# Side-chain chemistry of a minibinder against a Lactobacillaceae NUDIX hydrolase

A surface that mixes exposed aromatic rings with acidic and basic side chains poses a chemical problem: a binder has to cover the nonpolar groups without stranding charges away from water. The target, a NUDIX hydrolase from Lactobacillaceae, presents such a surface, much of it on loops. The binder is a helical miniprotein of 65 residues.

Target sequence: MAPEIVFGKKDPAIQYKKRIGAYIVIPDVSEENILVVSPPNKTFLLPGGGIEAGEDDIATISRELIEEVGGTITINCYLGAASEYFYSTFRHSGYYHPAHFYSGKNFVKIQEPLEGDFNRISWMPVKEAQQKLKRPTHRWAVKQWLQRPRNTFKDTF

Starting binder: VPEDEKNIDPAEMKDAIKSARAKGFTAELVRKNGPRLPIRGLSDEEAELMRRALRALQYHLRAWQ

Backbone model:
């Protein structure tokens, strides 16, 4: 097992609240662009979010895709896990955010996204996403997707 | 608008969106009314947190245009 990839600095004086997430890299057919979600604060994120009670990673990703994008995906492979420590001045709380990352294929839009009046979605060039994705864990995941073994998914997962 | 609301983390922005949707508030209602939207069924502390979240969301929705 690879060691944990961690971003941000843990302050030993803080009791961190744990929020586990699952996210997905969804390339278009050309693999030159990936799907990103933008909430109103002008940030860019991979589709995904926090795991809710009773969900595994895949259930989380499926629910979040309907909420944020209005679509479905086939999971291609697991890209790995990365975590972030951060402090929220808005909530006056520290957070530990471990996240699991996947790639997808065969994206199909099936409805308007449930959060569509709050969020924007776009296909962003991969190099642009590596610079503009808000979270270091999300930028790390795109790098893992770029470095993935090609044409070996069926042999390795 | 307080600085911590301008700098709200995307995870907290997502929480704010979910809270607004749970109350039936569309983005247009939040953009127009923000923290003035009626908040019922919450303690005083919870209502204040939601009012702060709606003000943050309003600020960013207005700035997005």
């Amino acid at each position: 097992m690879a060691p944990e990839i961690v971003f941000g600095k843990k302050d030993p004086a803080i009791q961190y609240k744990k929020r586990i997430g699952a996210y997905i890299v969804i390339p278009d057919v050309s693999e030159e662009n990936i799907l990103v979600v933008s909430p109103p604060n002008k940030t860019f994120l991979l589709p995904g979010g926090g795991i809710e009670a009773g969900e595994d990673d895949i259930a989380t990703i499926s629910r979040e895709l309907i909420e944020e994008v209005g679509g479905t995906i086939t999971i291609n492979c697991y890209l790995g896990a990365a975590s972030e420590y951060f402090y929220s001045t808005f909530r006056h709380s520290g957070y530990y955010h471990p996240a699991h990352f996947y790639s997808g294929k065969n994206f199909v839009k099936i409805q308007e996204p449930l959060e569509g009046d709050f969020n924007r979605i776009s296909w962003m060039p991969v190099k642009e996403a590596q610079q503009k994705l808000k979270r270091p864990t999300h930028r790390w995941a795109v790098k893992q997707w770029l470095q993935r073994p090609r044409n070996t998914f069926k042999d390795t997962f | 608008v307080p600085e911590d609301e301008k700098n709200i983390d995307p995870a907290e922005m997502k929480d704010a969106i979910k809270s607004a949707r749970a109350k039936g508030f569309t983005a247009e209602l939040v953009r127009k009314n923000g923290p003035r939207l009626p908040i019922r069924g919450l303690s005083d502390e919870e209502a204040e947190l939601m009012r702060r979240a709606l003000r943050a969301l309003q600020y960013h929705l207005r700035a997005w245009q």

All structures and effects on binding described here are predicted by computation, not measured in a laboratory. Each step edits the baseline, meaning the best design so far, and is compared with it.

## The aromatic loops and the proline patch

In step 1, the valine 30 to serine variant is predicted to show far weaker binding than the baseline. Val30, in the binder's third helix, rests against target Phe118. Serine is smaller and polar, and probably a poor partner for that ring, although the variant cannot be placed on the target with confidence. Valine stays.

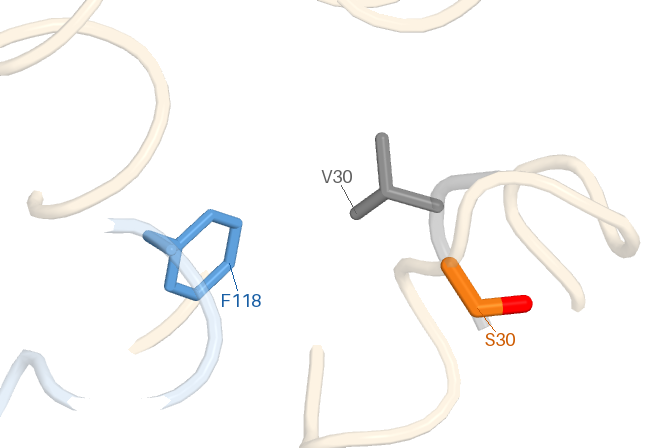
Valine 30 to serine, overlaid on the earlier pose beside target Phe118, with the old side chain gray, the new one orange and target residues blue. Here and below, any dashes link polar atoms that lie close in one sampled model; the discussion ignores those that don't recur across predictions.

If we change tryptophan 64 to glutamate in step 2, predicted binding holds roughly steady. The tryptophan, at the end of the fourth helix, lies across target Pro39, Pro40, Phe118, Asn119 and Arg120, whereas glutamate reaches only Pro40. New contacts elsewhere may compensate: binder Lys18 forms a salt bridge with the target's own Glu64, and binder Leu49 meets target Phe90. The edit is not carried forward.

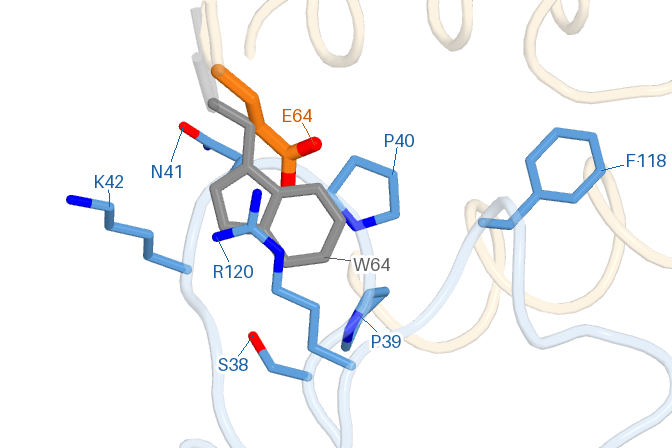
Tryptophan 64 to glutamate, near target Pro39, Pro40, Phe118 and Arg120.

Step 3 changes aspartate 9 to leucine, and modelled binding is greatly diminished. Asp9, in the loop before the binder's second helix, touches target Phe86 and forms a salt bridge with target Arg135. Leucine cannot pair with that charge, which is a plausible cause, but the variant has no reliable pose to inspect. Aspartate is retained.

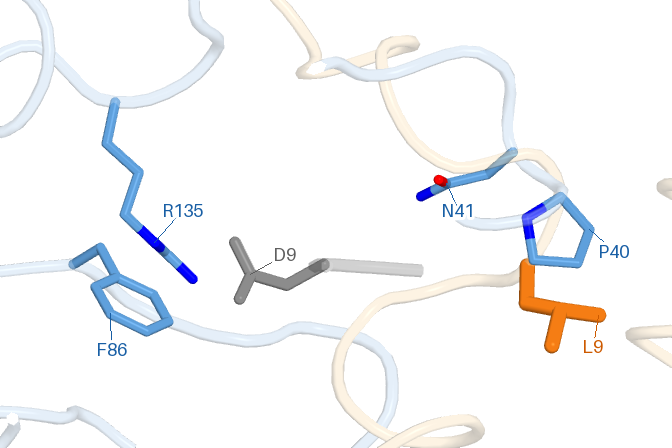
Aspartate 9 to leucine, overlaid on the earlier pose near target Phe86 and Arg135.

With proline 10 to glutamine and methionine 13 to serine in step 4, the binder is expected to engage the target far less readily. Both positions lie in the second helix, where Pro10 fits against target Thr43, Leu45 and Lys134, and Met13 against target Pro40 and Asn41. Polar replacements may undo this packing, but the variant's placement is uncertain and neither edit is tested alone. Both are discarded.

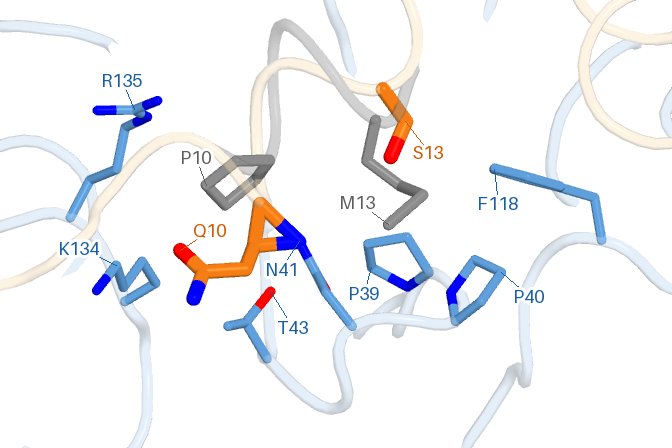
Proline 10 to glutamine and methionine 13 to serine, near target Pro40, Asn41, Thr43 and Lys134.

## The fourth helix

In step 5, the alanine 53 to tyrosine variant is compared with the baseline, and its predicted binding is judged better. Alanine, in the fourth helix, only grazes target Phe90. Tyrosine lies against that ring and hydrogen bonds to target Arg91, while binder Leu49 also gains contact with Phe90. The larger side chain probably helps by covering aromatic surface that a methyl group leaves open. This variant becomes the baseline.

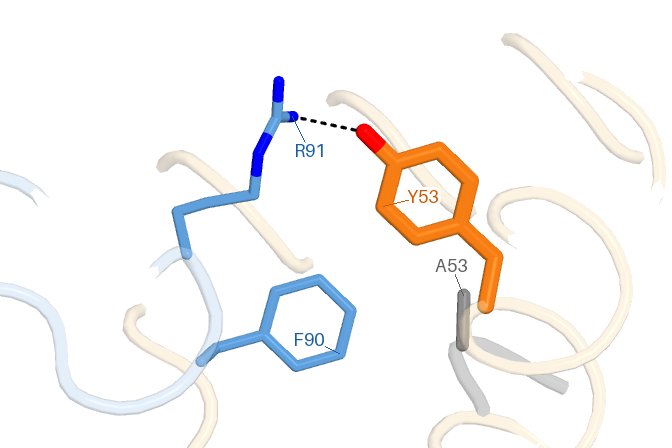
Alanine 53 to tyrosine, beside target Phe90 and Arg91.

The histidine 60 to phenylalanine variant of step 6 keeps about the same computed affinity. Either ring, projecting from the fourth helix, meets target Pro40 and Asn41, so the histidine nitrogens appear dispensable. Binder Asp4 loses contact with target Phe90, binder Trp64 parts from target Lys42, and binder Tyr53 loses its hydrogen bond, all without evident cost. Histidine stays.

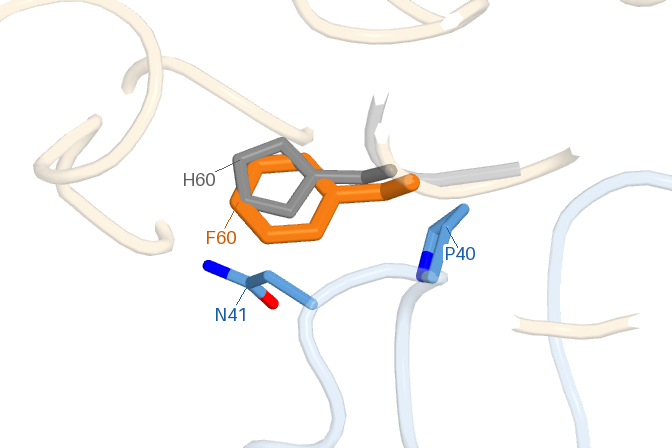
Histidine 60 to phenylalanine, beside target Pro40 and Asn41.

## The second helix and the loop before it

In step 7, the alanine 11 to isoleucine variant is predicted to show stronger binding than the baseline. Alanine, in the second helix, scarcely reaches target Arg19, His97 and Arg135. Isoleucine packs against these and against target Phe86 and Tyr95, and binder Glu12 gains packing with Tyr95 too. The branched hydrocarbon seems to fill a recess lined by rings and arginine side chains. Ile11 joins Tyr53 in the baseline.

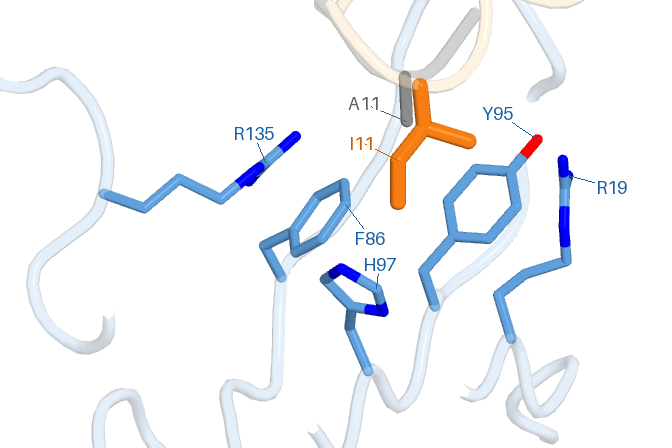
Alanine 11 to isoleucine, among target Arg19, Phe86, Tyr95, His97 and Arg135.

If we introduce aspartate 9 to isoleucine and methionine 13 to glycine in step 8, the prediction is much looser binding. No dependable pose emerges. Isoleucine cannot form the salt bridge to target Arg135, while glycine offers no side chain to target Pro40 and Asn41 and tends to destabilize helices. Either edit could be responsible, and neither is kept.

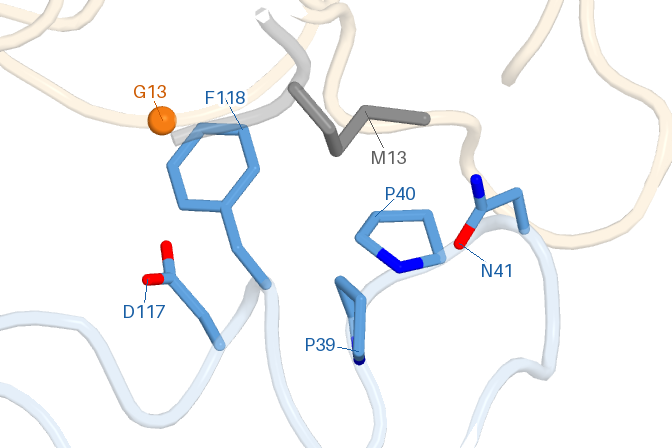
Methionine 13 to glycine, overlaid on the earlier pose near target Pro40, Asn41 and Phe118.

Step 9 changes alanine 20 to methionine, and modelled binding is essentially preserved. Methionine extends from the second helix onto target Phe118, which alanine only brushes, but binder Arg21 loses its contact with that ring. Binder Asp4 also trades contact with target Phe90 for a hydrogen bond to target His92. These exchanges may cancel, and the baseline is unchanged.

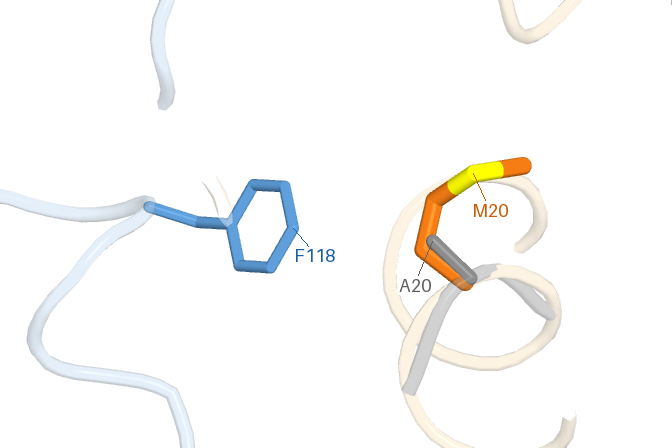
Alanine 20 to methionine, beside target Phe118.

With isoleucine 8 changed to serine in step 10, the binder is expected to bind much less readily. This loop residue keeps its backbone hydrogen bond to target Asn41 but no longer covers target Phe90. The second helix's contacts shift as well: binder Met13 moves from target Pro40 to Pro39, binder Lys14 trades a salt bridge with target Glu67 for a hydrogen bond to the backbone of target Gly48, and binder Glu12 loses packing with target Tyr95. A new salt bridge from binder Asp15 to target Arg91 apparently does not compensate. Lost nonpolar contact is the likely origin, and isoleucine stays.

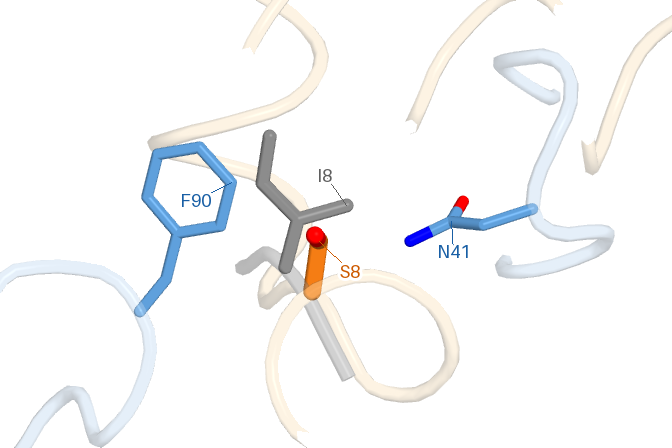
Isoleucine 8 to serine, beside target Asn41 and Phe90.

In step 11, the isoleucine 8 to valine variant is weighed against the baseline, and its computed binding is judged about equivalent. Valine preserves both the backbone bond to target Asn41 and the contact with target Phe90, and binder Ile17 gains contact with target Pro40. Taken with the serine result, this suggests that nonpolar character matters more here than exact length. The edit is not adopted.

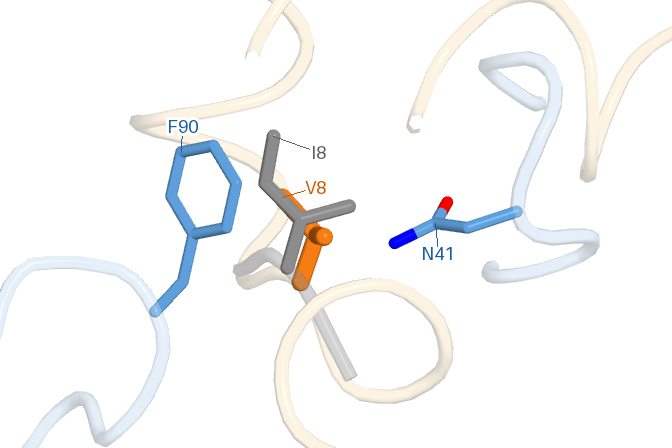
Isoleucine 8 to valine, beside target Asn41 and Phe90.

## Around the target's loops

The histidine 60 to asparagine variant of step 12 largely keeps its predicted affinity. Asparagine still meets target Pro40 and Asn41, so a ring seems unnecessary. Binder Trp64 gains contact with target Ser38, while binder Leu49 leaves target Phe90. Binder Tyr53 again loses its hydrogen bond to target Arg91 without penalty, suggesting that its benefit comes mainly from packing. Histidine is retained.

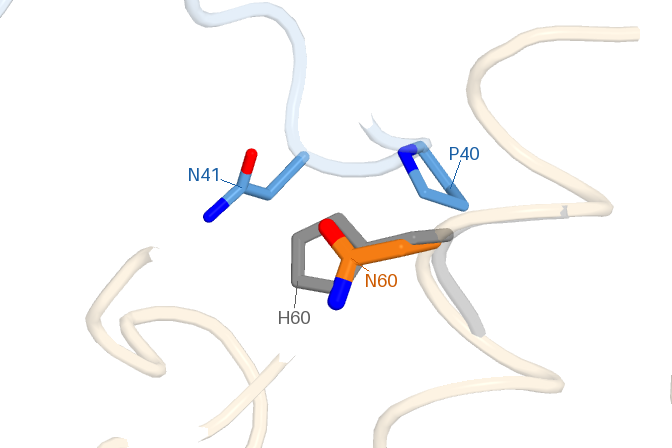
Histidine 60 to asparagine, beside target Pro40 and Asn41.

In step 13, the aspartate 4 to glutamate variant is expected to bind on par with the baseline. This first-helix residue keeps its charge and its contact with target Thr89, while the longer side chain touches target His92 instead of Phe90. The trade appears even, and aspartate stays.

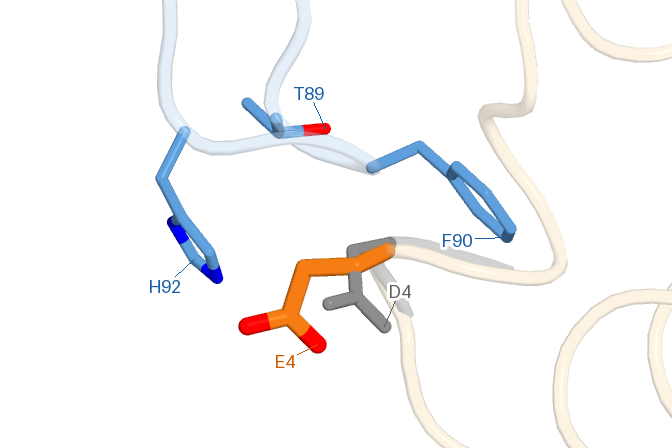
Aspartate 4 to glutamate, near target Thr89, Phe90 and His92.

If we change leucine 49 to valine in step 14, modelled binding remains about level. Leucine, in the fourth helix, lies against target Phe90 and Arg91, whereas the shorter valine only skims Arg91. These contacts apparently contribute little, perhaps because other binder residues already surround target Phe90. The baseline keeps leucine.

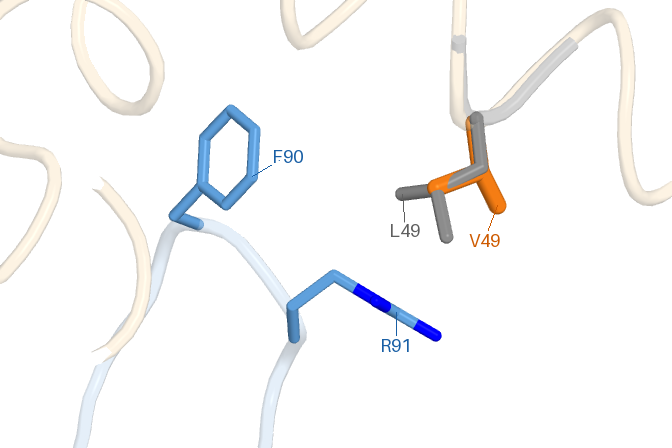
Leucine 49 to valine, beside target Phe90 and Arg91.

Step 15 combines aspartate 9 to isoleucine with arginine 21 to tyrosine, and predicted binding is sharply diminished. Arg21, in the binder's second helix, hydrogen bonds to the backbone of target Leu114 and runs along target Leu114, Glu115 and Phe118. A rigid tyrosine may not reproduce this, but the variant has no trustworthy pose. The leucine result at position 9 makes the lost pairing with target Arg135 a suspect, although the effects cannot be separated here. Both edits are dropped.

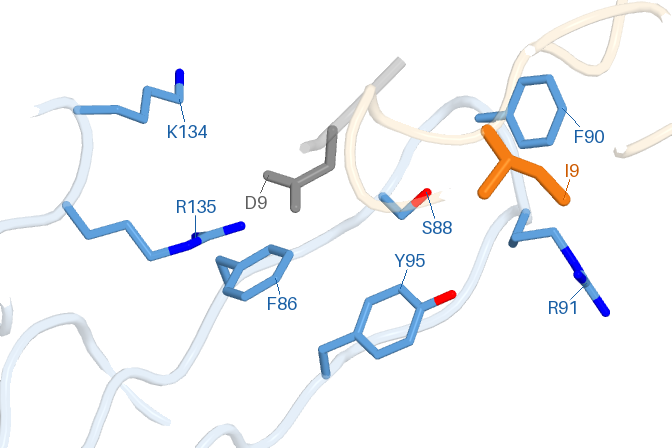
Aspartate 9 to isoleucine, overlaid on the earlier pose near target Phe86, Lys134 and Arg135.

With alanine 27 changed to valine in step 16, the binder is predicted to bind much as before. This third-helix position still touches target Asp117 and Phe118 but loses its backbone hydrogen bond to Asp117. Binder Met13 gains contact with target Pro39, while binder Ile11 parts from target Arg135 and binder Arg21 from target Phe118. The contacts do not explain why these losses are tolerated. Alanine stays.

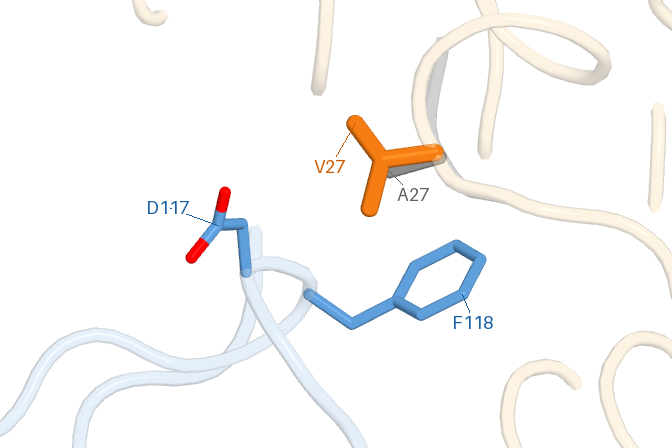
Alanine 27 to valine, beside target Asp117 and Phe118.

In step 17, a variant carrying glutamate 12 to aspartate and tryptophan 64 to arginine is compared with the baseline, and its computed binding is judged better. In the second helix, aspartate keeps the hydrogen bonds to target Ser88 and Tyr95 and the packing with target Phe90 and Tyr95, and turns a simple contact with target Arg91 into a salt bridge. Arginine gives up tryptophan's packing with target Lys42, Phe118 and Asn119 but hydrogen bonds to the Phe118 backbone. It still touches target Pro40 and Arg120, though the latter brings a like charge close. The new polar interactions may outweigh that repulsion, but neither edit can be credited alone. Both are carried forward.

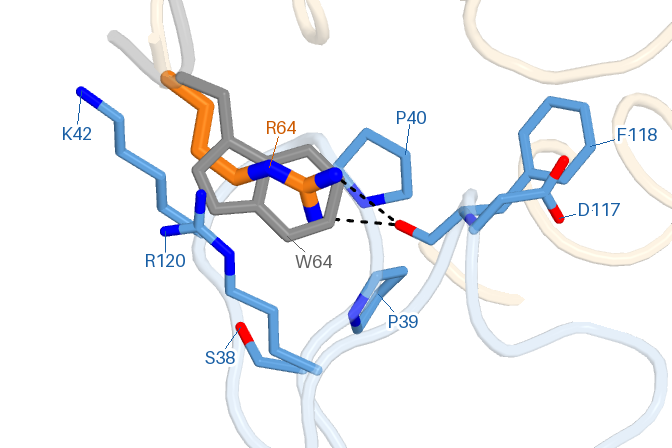
Tryptophan 64 to arginine, near target Pro40, Lys42, Phe118 and Arg120.

## The whole interface

The best design carries alanine 11 to isoleucine, glutamate 12 to aspartate, alanine 53 to tyrosine and tryptophan 64 to arginine. It is predicted to bind far better than the starting binder, and its interface is modelled with confidence.

Final binder: VPEDEKNIDPIDMKDAIKSARAKGFTAELVRKNGPRLPIRGLSDEEAELMRRYLRALQYHLRARQ

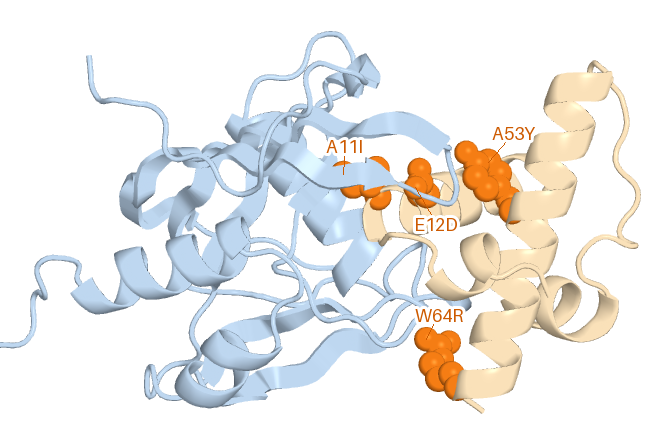
The final complex, with the target pale blue, the binder pale orange and side chains that differ from the start as orange spheres.

The predictions favor nonpolar cover for the target's aromatic residues: valine at binder position 30 against Phe118, isoleucine or valine at 8 and tyrosine at 53 against Phe90, and isoleucine at 11 beside Phe86 and Tyr95. They also favor aspartate at 9, opposite target Arg135. Binder Asp12 with Arg64, and binder Pro10 with Met13, are supported only as pairs. In the model, binder Lys14 and Lys18 meet target glutamates and binder Asp15 meets target arginines, although no edit tests them.

Binder positions 4, 20, 27, 49 and 60 tolerate the replacements tried without predicted gain. The changes to avoid, according to the predictions, are serine at 8 or 30, a hydrocarbon side chain at 9, and joint replacement of Pro10 and Met13 with polar residues.